The target, a DUF302 domain-containing protein from a Bacteroidia bacterium, has the sequence MFIENNSRFDFDTTVEKIRELVANGGWSLLHVHDIKGIIGNKGYDVLPVTVMEVCKAPLSAKILGSDDDRAISVMMPCRISVYQKGNGDVVIGRMDAASMATGMEGAGAEVMLEAFRQMEEILAPVLV

The starting binder, a nanobody, has the sequence EVQLVESGGGLVQAGGSLRLSCVASGITVDDAFLAWYRQPPGNERDWVATIVKDLIFYADSVKGRFTVSRDNAKNTLYLQMNSLEPEDTATYYCWDVRKGIWGQGTLVTVSS

This is the structural model for those sequences.
């Protein structure tokens, strides 16, 4: 369902480096959600967790250009989760695109897998 | 535990060919999400190719020259490298995306 790897860096540094790598890879960072802060404002306390929404418009356009593939929009934009565990480990999480593509066929699934391949390339320098 | 072991590197003249192997244990290459990366001397690792499901993606610099295949019976991923150029000189690594596991690498040297 998900791919998770430990980061080489602390929580704040991990988020900052991913922002830089996303931009350097030609992807747009659409939103950064400080989930700890968001739910903290509602009275709930959790360890740090931030979710970044990222997109590469040419890939999105290829997927969304055919009615056969537009259901893939349920998984768009791509999301990268950074969270800290109780033991101090910082984890980078994202969807396992290969598992999510099970039962999908055609050009849209191929483009989705290319998008996640690029995300893995972007993330590789941050991973242990 | 997942382990990846690369082999098949060596010295080859420009225009030559080599086939690299990545023998996997702890995963099945048929259902794996695997990539080949390379690290030229003094540089960062560069993406070479990815196999996921039955799809294979290649970096533009190797497209048409390199071919990824797998042998499920031997649980092995291959990288067939043809028309090698000095710029292909690097240590080549197999990477399991899901587990975050790198192999030890195998050195390819392409001489002019």
């Amino acid at each position: 369902m998900f791919i998770e790897n430990n980061s080489r860096f602390d929580f704040d540094t991990t988020v900052e480096k991913i922002r830089e790598l996303v931009a350097n890879g030609g992807w747009s960072l659409l939103h950064v959600h400080d989930i700890k802060g968001i739910i903290g404002n509602k009275g709930y306390d959790v360890l740090p967790v931030t979710v970044m929404e990222v997109c590469k418009a040419p890939l999105s356009a290829k997927i969304l250009g055919s009615d056969d593939d537009r259901a893939i929009s349920v998984m768009m934009p791509c999301r990268i989760s950074v969270y800290q565990k109780g033991n101090g480990d910082v984890v980078i999480g994202r969807m396992d695109a290969a598992s999510m593509a099970t039962g999908m066929e055609g050009a849209g699934a191929e483009v989705m897998l290319e998008a996640f391949r690029q995300m893995e390339e972007i993330l590789a320098p941050v991973l242990v | 535990e997942v382990q990846l072991v690369e082999s098949g590197g060596g010295l080859v003249q420009a225009g030559g060919s080599l086939r690299l192997s990545c023998v996997a244990s702890g995963i099945t290459v048929d259902d794996a999400f695997l990539a080949w990366y390379r690290q030229p001397p003094g540089n960062e690792r560069d993406w070479v190719a990815t196999i996921v499901k039955d799809l294979i993606f290649y970096a533009d610099s190797v497209k048409g020259r390199f071919t990824v295949s797998r042998d499920n019976a031997k649980n092995t991923l291959y990288l067939q490298m043809n028309s090698l150029e000095p710029e292909d000189t690097a240590t080549y690594y197999c990477w399991d995306v899901r587990k975050g596991i790198w192999g030890q690498g195998t050195l390819v040297t392409v001489s002019s």

The site is largely helical. The binder's CDR2 meets target Ala98, Glu110, Leu113, Glu114 and Arg117, while CDR3 reaches Glu120, the strand residue Ile3 and the loop residue Asp96. Numbering is sequential along each chain and follows no antibody scheme. All structures and effects on binding come from computation, not experiment. Each candidate carries mutations in the binder and is compared with its parent, the best design so far.

## Candidate 1

Thr50Phe, Phe57Tyr and Val97Ala likely make a poorer binder than the parent. No reliable pose emerges. In the parent, Phe57 lies against target Leu113, Glu114 and Arg117, Thr50 against Arg117, and Val97 against Glu120. Crowding at 50 or lost packing at 97 could be responsible.

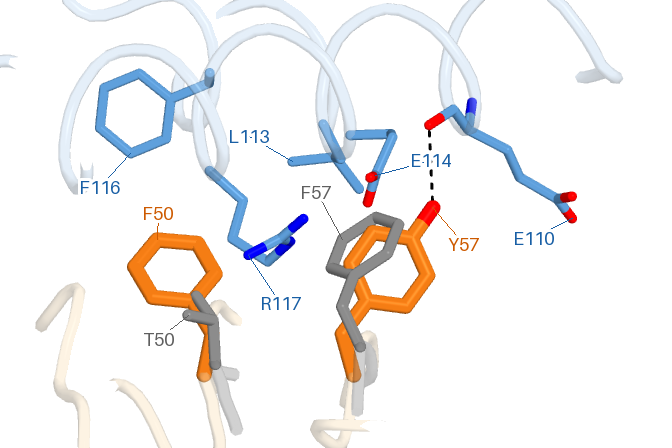
Phe57Tyr and Thr50Phe near target Leu113, Glu114 and Arg117, with old side chains gray, new ones orange and target residues blue. Throughout, dashed lines are the polar contacts of just the one model drawn; the text counts only contacts that most of the models share.

## Candidate 2

Gly100Val is predicted to reduce binding. This CDR3 glycine only grazes target Asn5 and Val128, and the variant cannot be placed confidently. The contacts explain little, though the loop may need glycine's backbone freedom.

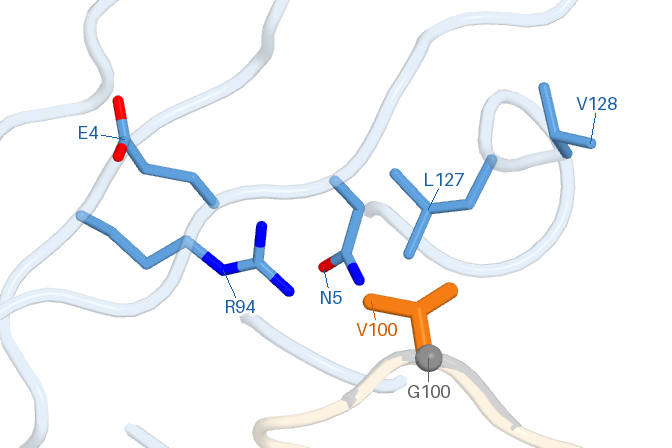
Gly100Val laid onto the parent's pose, near target Asn5 and Val128.

## Candidate 3

In the model, the Val29Ile, Val97Pro, Gly100Arg variant seems to bind less strongly than the parent. Its pose is uncertain. Val29 has no steady target contact to lose, but proline constrains CDR3 beside target Glu120, and Gly100 again gains a side chain.

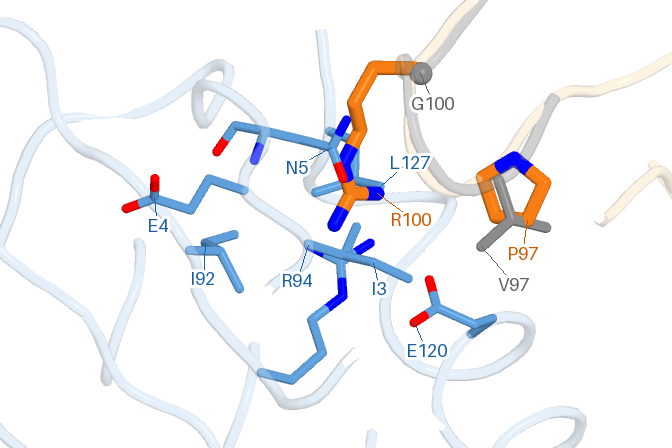
Gly100Arg and Val97Pro laid onto the parent's pose, near target Ile3, Asn5 and Glu120.

## Candidate 4

Val52Phe is expected to give a better binder than the parent. Like valine, the CDR2 phenylalanine contacts target Ala98 and Leu113, and its broader ring probably covers this nonpolar patch more fully. The pose shifts: binder Phe33 reaches target Leu113 and Phe116, and framework Tyr37 hydrogen-bonds to Arg117. Binder Trp47, Thr50 and Lys53 lose packing with Glu121, Arg117 and Ala98, respectively. This candidate becomes the parent.

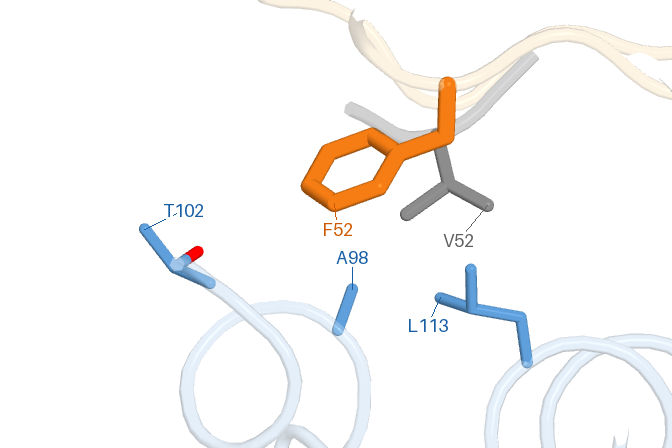
Val52Phe beside target Ala98, Thr102 and Leu113.

## Candidate 5

For Phe33Glu, Phe52Met and Trp95His, the prediction is sharply reduced binding. No dependable pose remains. The parent's Phe33 and Phe52 both cover target Ala98 and Leu113, while Trp95 meets Glu120 and Glu121. Shedding these large rings and bringing a charge to the nonpolar patch plausibly undermines the interface.

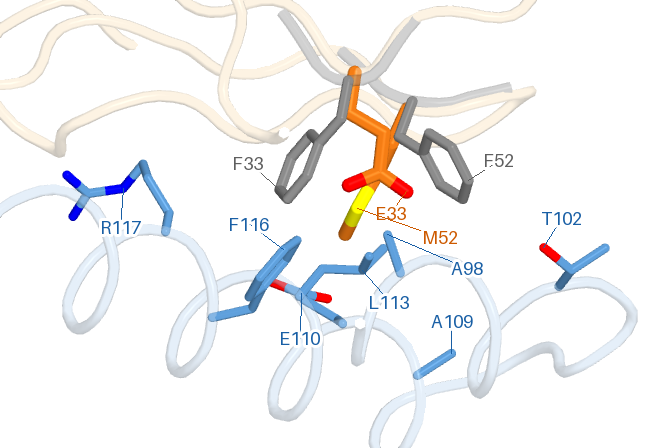
Phe33Glu and Phe52Met laid onto the parent's pose, near target Ala98, Leu113 and Phe116.

## Candidate 6

The Leu55Val, Phe57Arg, Arg98Leu variant appears, by computation, to bind much less strongly. Its placement is unresolved. Leucine cannot reproduce the salt bridge from binder Arg98 to target Asp96 or its hydrogen bond to Ser99. CDR2 also changes where Phe57 meets target Glu110 and Leu113, and where Leu55 brushes Leu113.

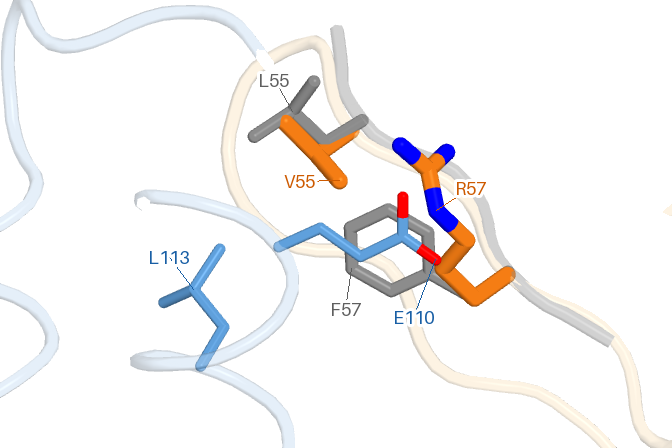
Phe57Arg and Leu55Val laid onto the parent's pose, near target Glu110 and Leu113.

## Candidate 7

Thr50Asn, Phe52Ile and Val97Lys likely yield a far poorer binder. The model settles on no pose. Thr50 only skims target Arg117, so likelier causes are the missing ring over Ala98 and Leu113, or lysine's positive charge where Val97 rests against Arg117 and Glu120.

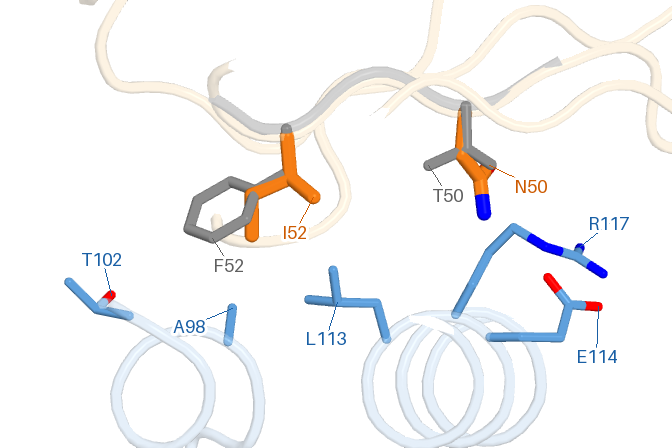
Phe52Ile and Thr50Asn laid onto the parent's pose, near target Ala98, Leu113 and Arg117.

## Candidate 8

Phe33Pro, Phe57Glu and Arg98Tyr are predicted to enhance binding greatly. Tyr98 trades the salt bridge with target Asp96 for a hydrogen bond and lies against Ile3, Asp96 and Phe116, pairing a polar tip with a ring suited to nonpolar neighbours. In CDR1, Pro33 only lightly touches the patch that Phe33 covered. Binder Trp47, Thr50 and Phe52 gain contacts with target Glu114, Leu113 and Thr102, respectively. Glu57 sits near the like-charged target Glu110, so its contacts do not explain the gain. All three mutations are carried forward.

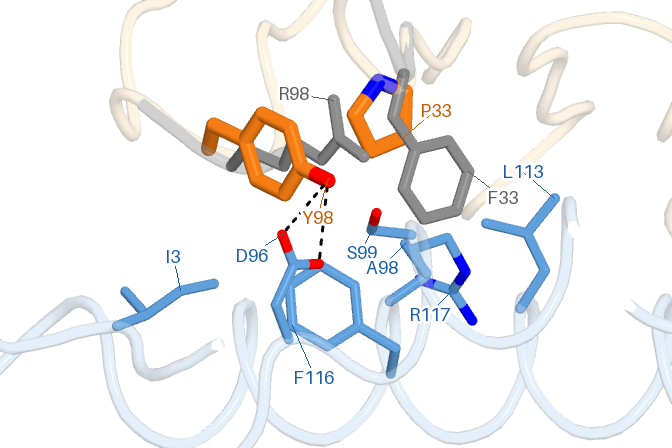
Arg98Tyr and Phe33Pro beside target Ile3, Asp96, Ala98 and Phe116.

## Candidate 9

The Pro33Arg, Thr50Ser variant seems to bind much less strongly in the model. No convincing pose is found. Arginine is long and charged for a position facing target Ala98, Leu113 and Phe116, and serine lacks the methyl group that may help Thr50 fit against Leu113.

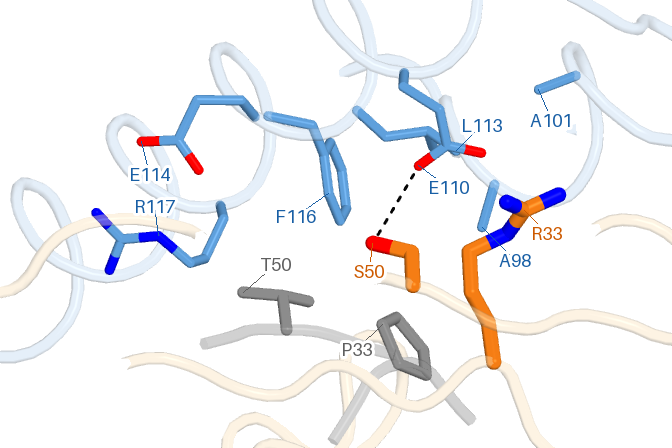
Pro33Arg and Thr50Ser near target Ala98, Leu113 and Phe116.

## Candidate 10

Ile56Thr with Val97Ile is likely a better binder than the parent. Position 56 stays marginal to target Glu110. Ile97 keeps valine's contacts with target Phe116, Arg117 and Glu120, and binder Pro33 settles against Ala98. Isoleucine's extra carbon may improve the fit, although neither mutation is tested alone. This candidate becomes the parent.

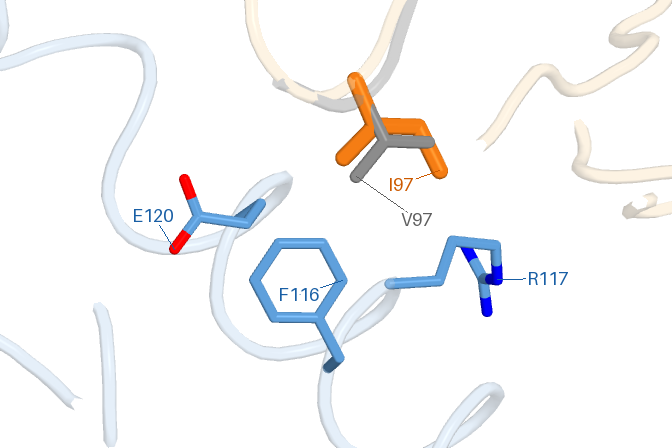
Val97Ile beside target Phe116, Arg117 and Glu120.

## Candidate 11

For Glu57Lys and Tyr98Phe, the predicted effect is a steep loss of binding. The pose becomes unreliable. Lysine should relieve repulsion from target Glu110, but phenylalanine lacks the hydroxyl with which Tyr98 can hydrogen-bond to target Asp96. That loss is a plausible but unisolated cause.

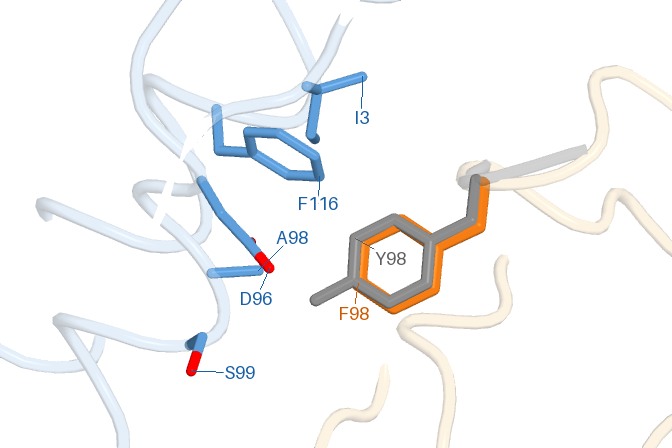
Tyr98Phe laid onto the parent's pose, near target Ile3, Asp96 and Phe116.

## Candidate 12

As modelled, the Leu55Val, Tyr98Asn variant binds far less strongly. It has no well-defined pose. The parent's Leu55 now nestles among target Ala101, Thr102, Ala109, Glu110 and Leu113, which valine may be too short to reach. Asparagine can form hydrogen bonds but lacks a ring to cover target Ile3 and Phe116.

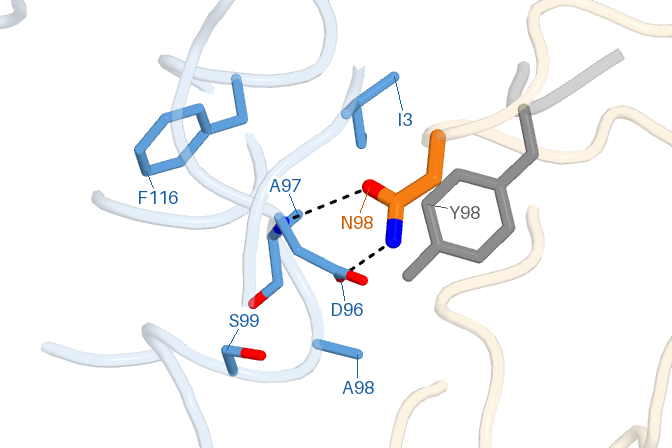
Tyr98Asn near target Ile3, Asp96 and Phe116.

## Candidate 13

Pro33Leu and Phe52Leu likely make a poorer binder. Leu52 retains target Ala98, Thr102 and Leu113, whereas Leu33 keeps Phe116 but loses Ala98. Binder Leu55 also parts from target Glu110 and Leu113, and Ile97 from Phe116, suggesting that local changes in shape loosen the wider interface.

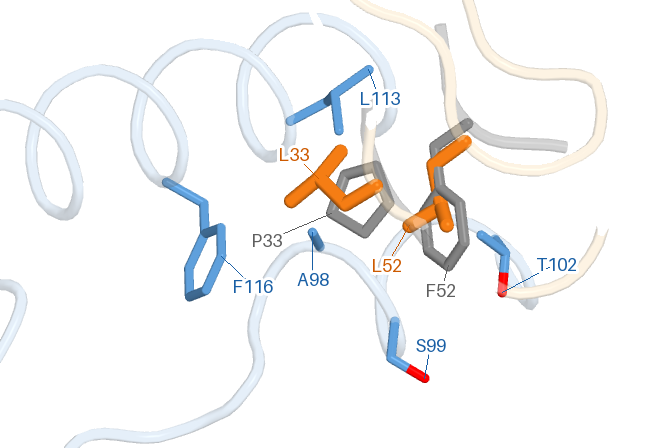
Phe52Leu and Pro33Leu beside target Ala98, Thr102, Leu113 and Phe116.

## Candidate 14

Pro33Phe, a return to the starting residue, is predicted to reduce binding severely. The ring adds target Leu113 to its contacts with Ala98 and Phe116, and binder Phe52 and Tyr98 both reach target Ser99. Yet binder Leu55 loses target Glu110, and Ile97 loses Phe116. This single mutation shows proline is preferred in this parent, perhaps because its compactness lets neighbouring residues seat properly.

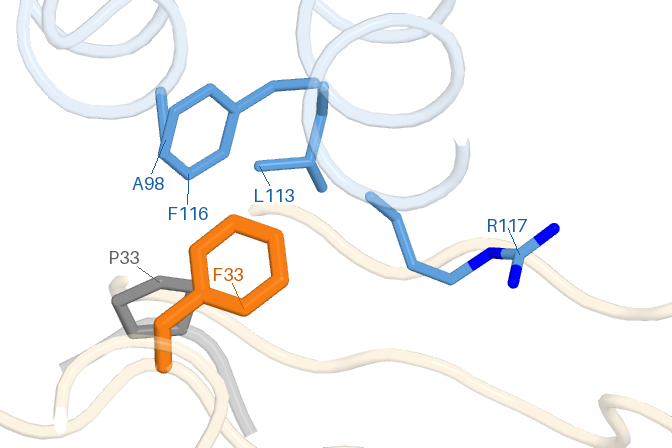
Pro33Phe beside target Ala98, Leu113 and Phe116.

## Candidate 15

The Phe52Gly, Glu57Asp variant seems, computationally, to bind much less strongly. Its position on the target is indeterminate. Aspartate preserves the negative charge near target Glu110, while glycine removes the whole side chain covering Ala98, Thr102 and Leu113, probably the more damaging change.

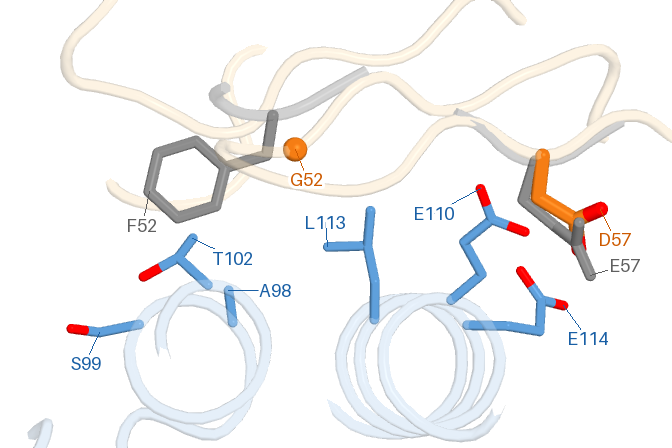
Phe52Gly and Glu57Asp laid onto the parent's pose, near target Ala98, Thr102, Glu110 and Leu113.

## Candidate 16

Phe52Pro with Ile97Leu is expected to be a far poorer binder. No trustworthy pose results. Proline removes the aromatic ring over target Leu113 and may distort CDR2, while leucine moves the branch point of the side chain facing target Phe116, Arg117 and Glu120.

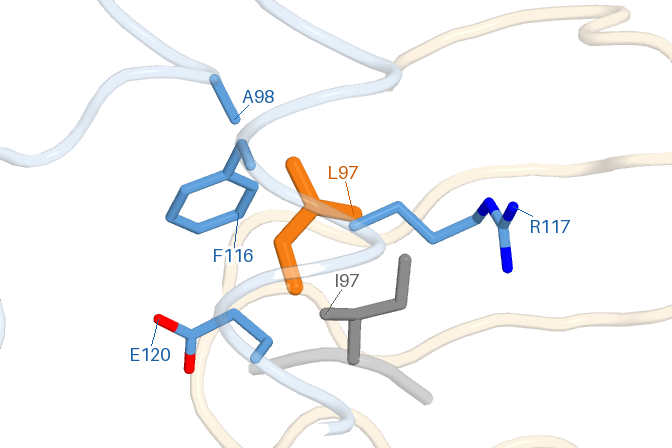
Ile97Leu near target Phe116, Arg117 and Glu120.

## Candidate 17

The prediction for Leu55Tyr is greatly reduced binding. Tyrosine hydrogen-bonds to the target backbone at Ala101 and Met104 and still meets Thr102, Ala109 and Glu110, but gives up leucine's packing against Ala101 and Leu113. A close aliphatic fit apparently matters more here than added hydrogen bonds.

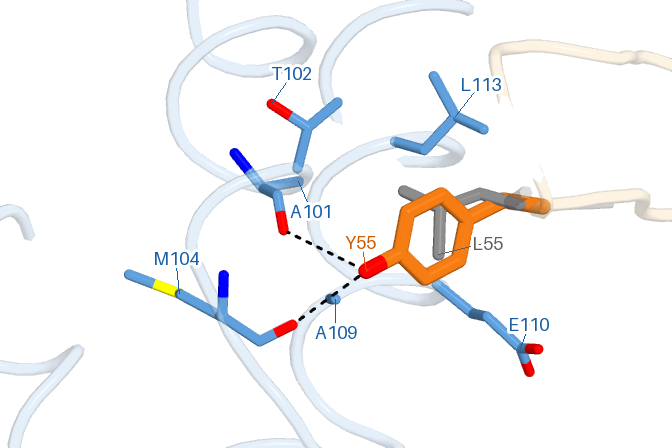
Leu55Tyr beside target Ala101, Met104, Ala109 and Leu113.

## Candidate 18

The Thr50Ile, Thr56His, Glu57Tyr variant appears to bind far less strongly in the model. Its pose is doubtful. Larger side chains replace Thr50 against target Leu113 and both residues near Glu110. Crowding is possible, and removing the like charge again fails to rescue a combination.

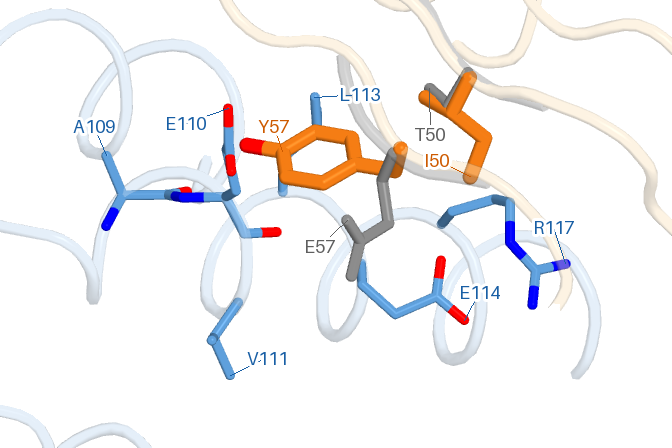
Glu57Tyr and Thr50Ile laid onto the parent's pose, near target Glu110, Leu113 and Glu114.

## Candidate 19

Thr50Arg, Phe52Asn and Leu55Ser likely give a much poorer binder. The complex cannot be modelled with confidence. All three parent residues touch target Leu113, and charged or strongly polar replacements presumably suit this nonpolar surface badly.

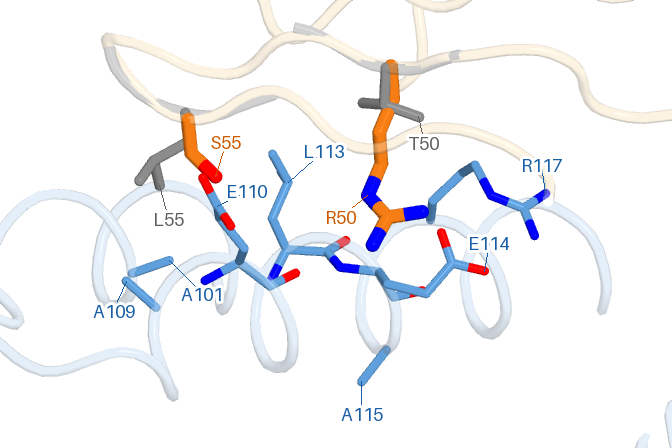
Thr50Arg and Leu55Ser laid onto the parent's pose, near target Ala101, Ala109 and Leu113.

## The best design and the target's preferences

Candidate 10 is the best overall, carrying Phe33Pro, Val52Phe, Ile56Thr, Phe57Glu, Val97Ile and Arg98Tyr. It is predicted to bind far better than the starting design, with a confidently modelled interface.

Its sequence is EVQLVESGGGLVQAGGSLRLSCVASGITVDDAPLAWYRQPPGNERDWVATIFKDLTEYADSVKGRFTVSRDNAKNTLYLQMNSLEPEDTATYYCWDIYKGIWGQGTLVTVSS

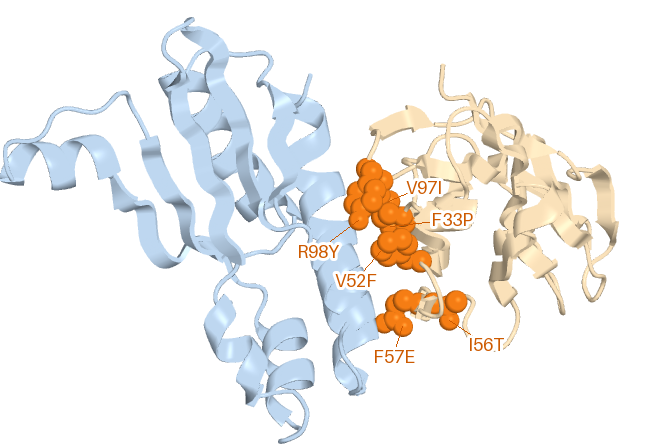
The final complex, with the target pale blue, the binder pale orange and side chains that differ from the start as orange spheres.

The predictions favor closely fitted nonpolar coverage of target Ala98, Leu113 and Phe116. In the binder, that means an aromatic ring at 52, leucine at 55 and compact proline at 33, each supported by a single-mutation comparison. Evidence from combinations favors threonine at 50, isoleucine at 97, and tyrosine at 98, whose ring meets target Ile3 and Phe116 while it hydrogen-bonds to Asp96. Binder Tyr37, Trp47 and Trp95 complete the interface along target Glu114, Arg117, Glu120 and Glu121. The individual value of Thr56 and Glu57 remains unresolved.

The predictions argue against bulk at 33, shortening or enlarging Leu55, replacing Gly100, and bringing charged or strongly polar side chains onto the nonpolar patch. They favor a new contact or hydrogen bond only when the surrounding fit survives it.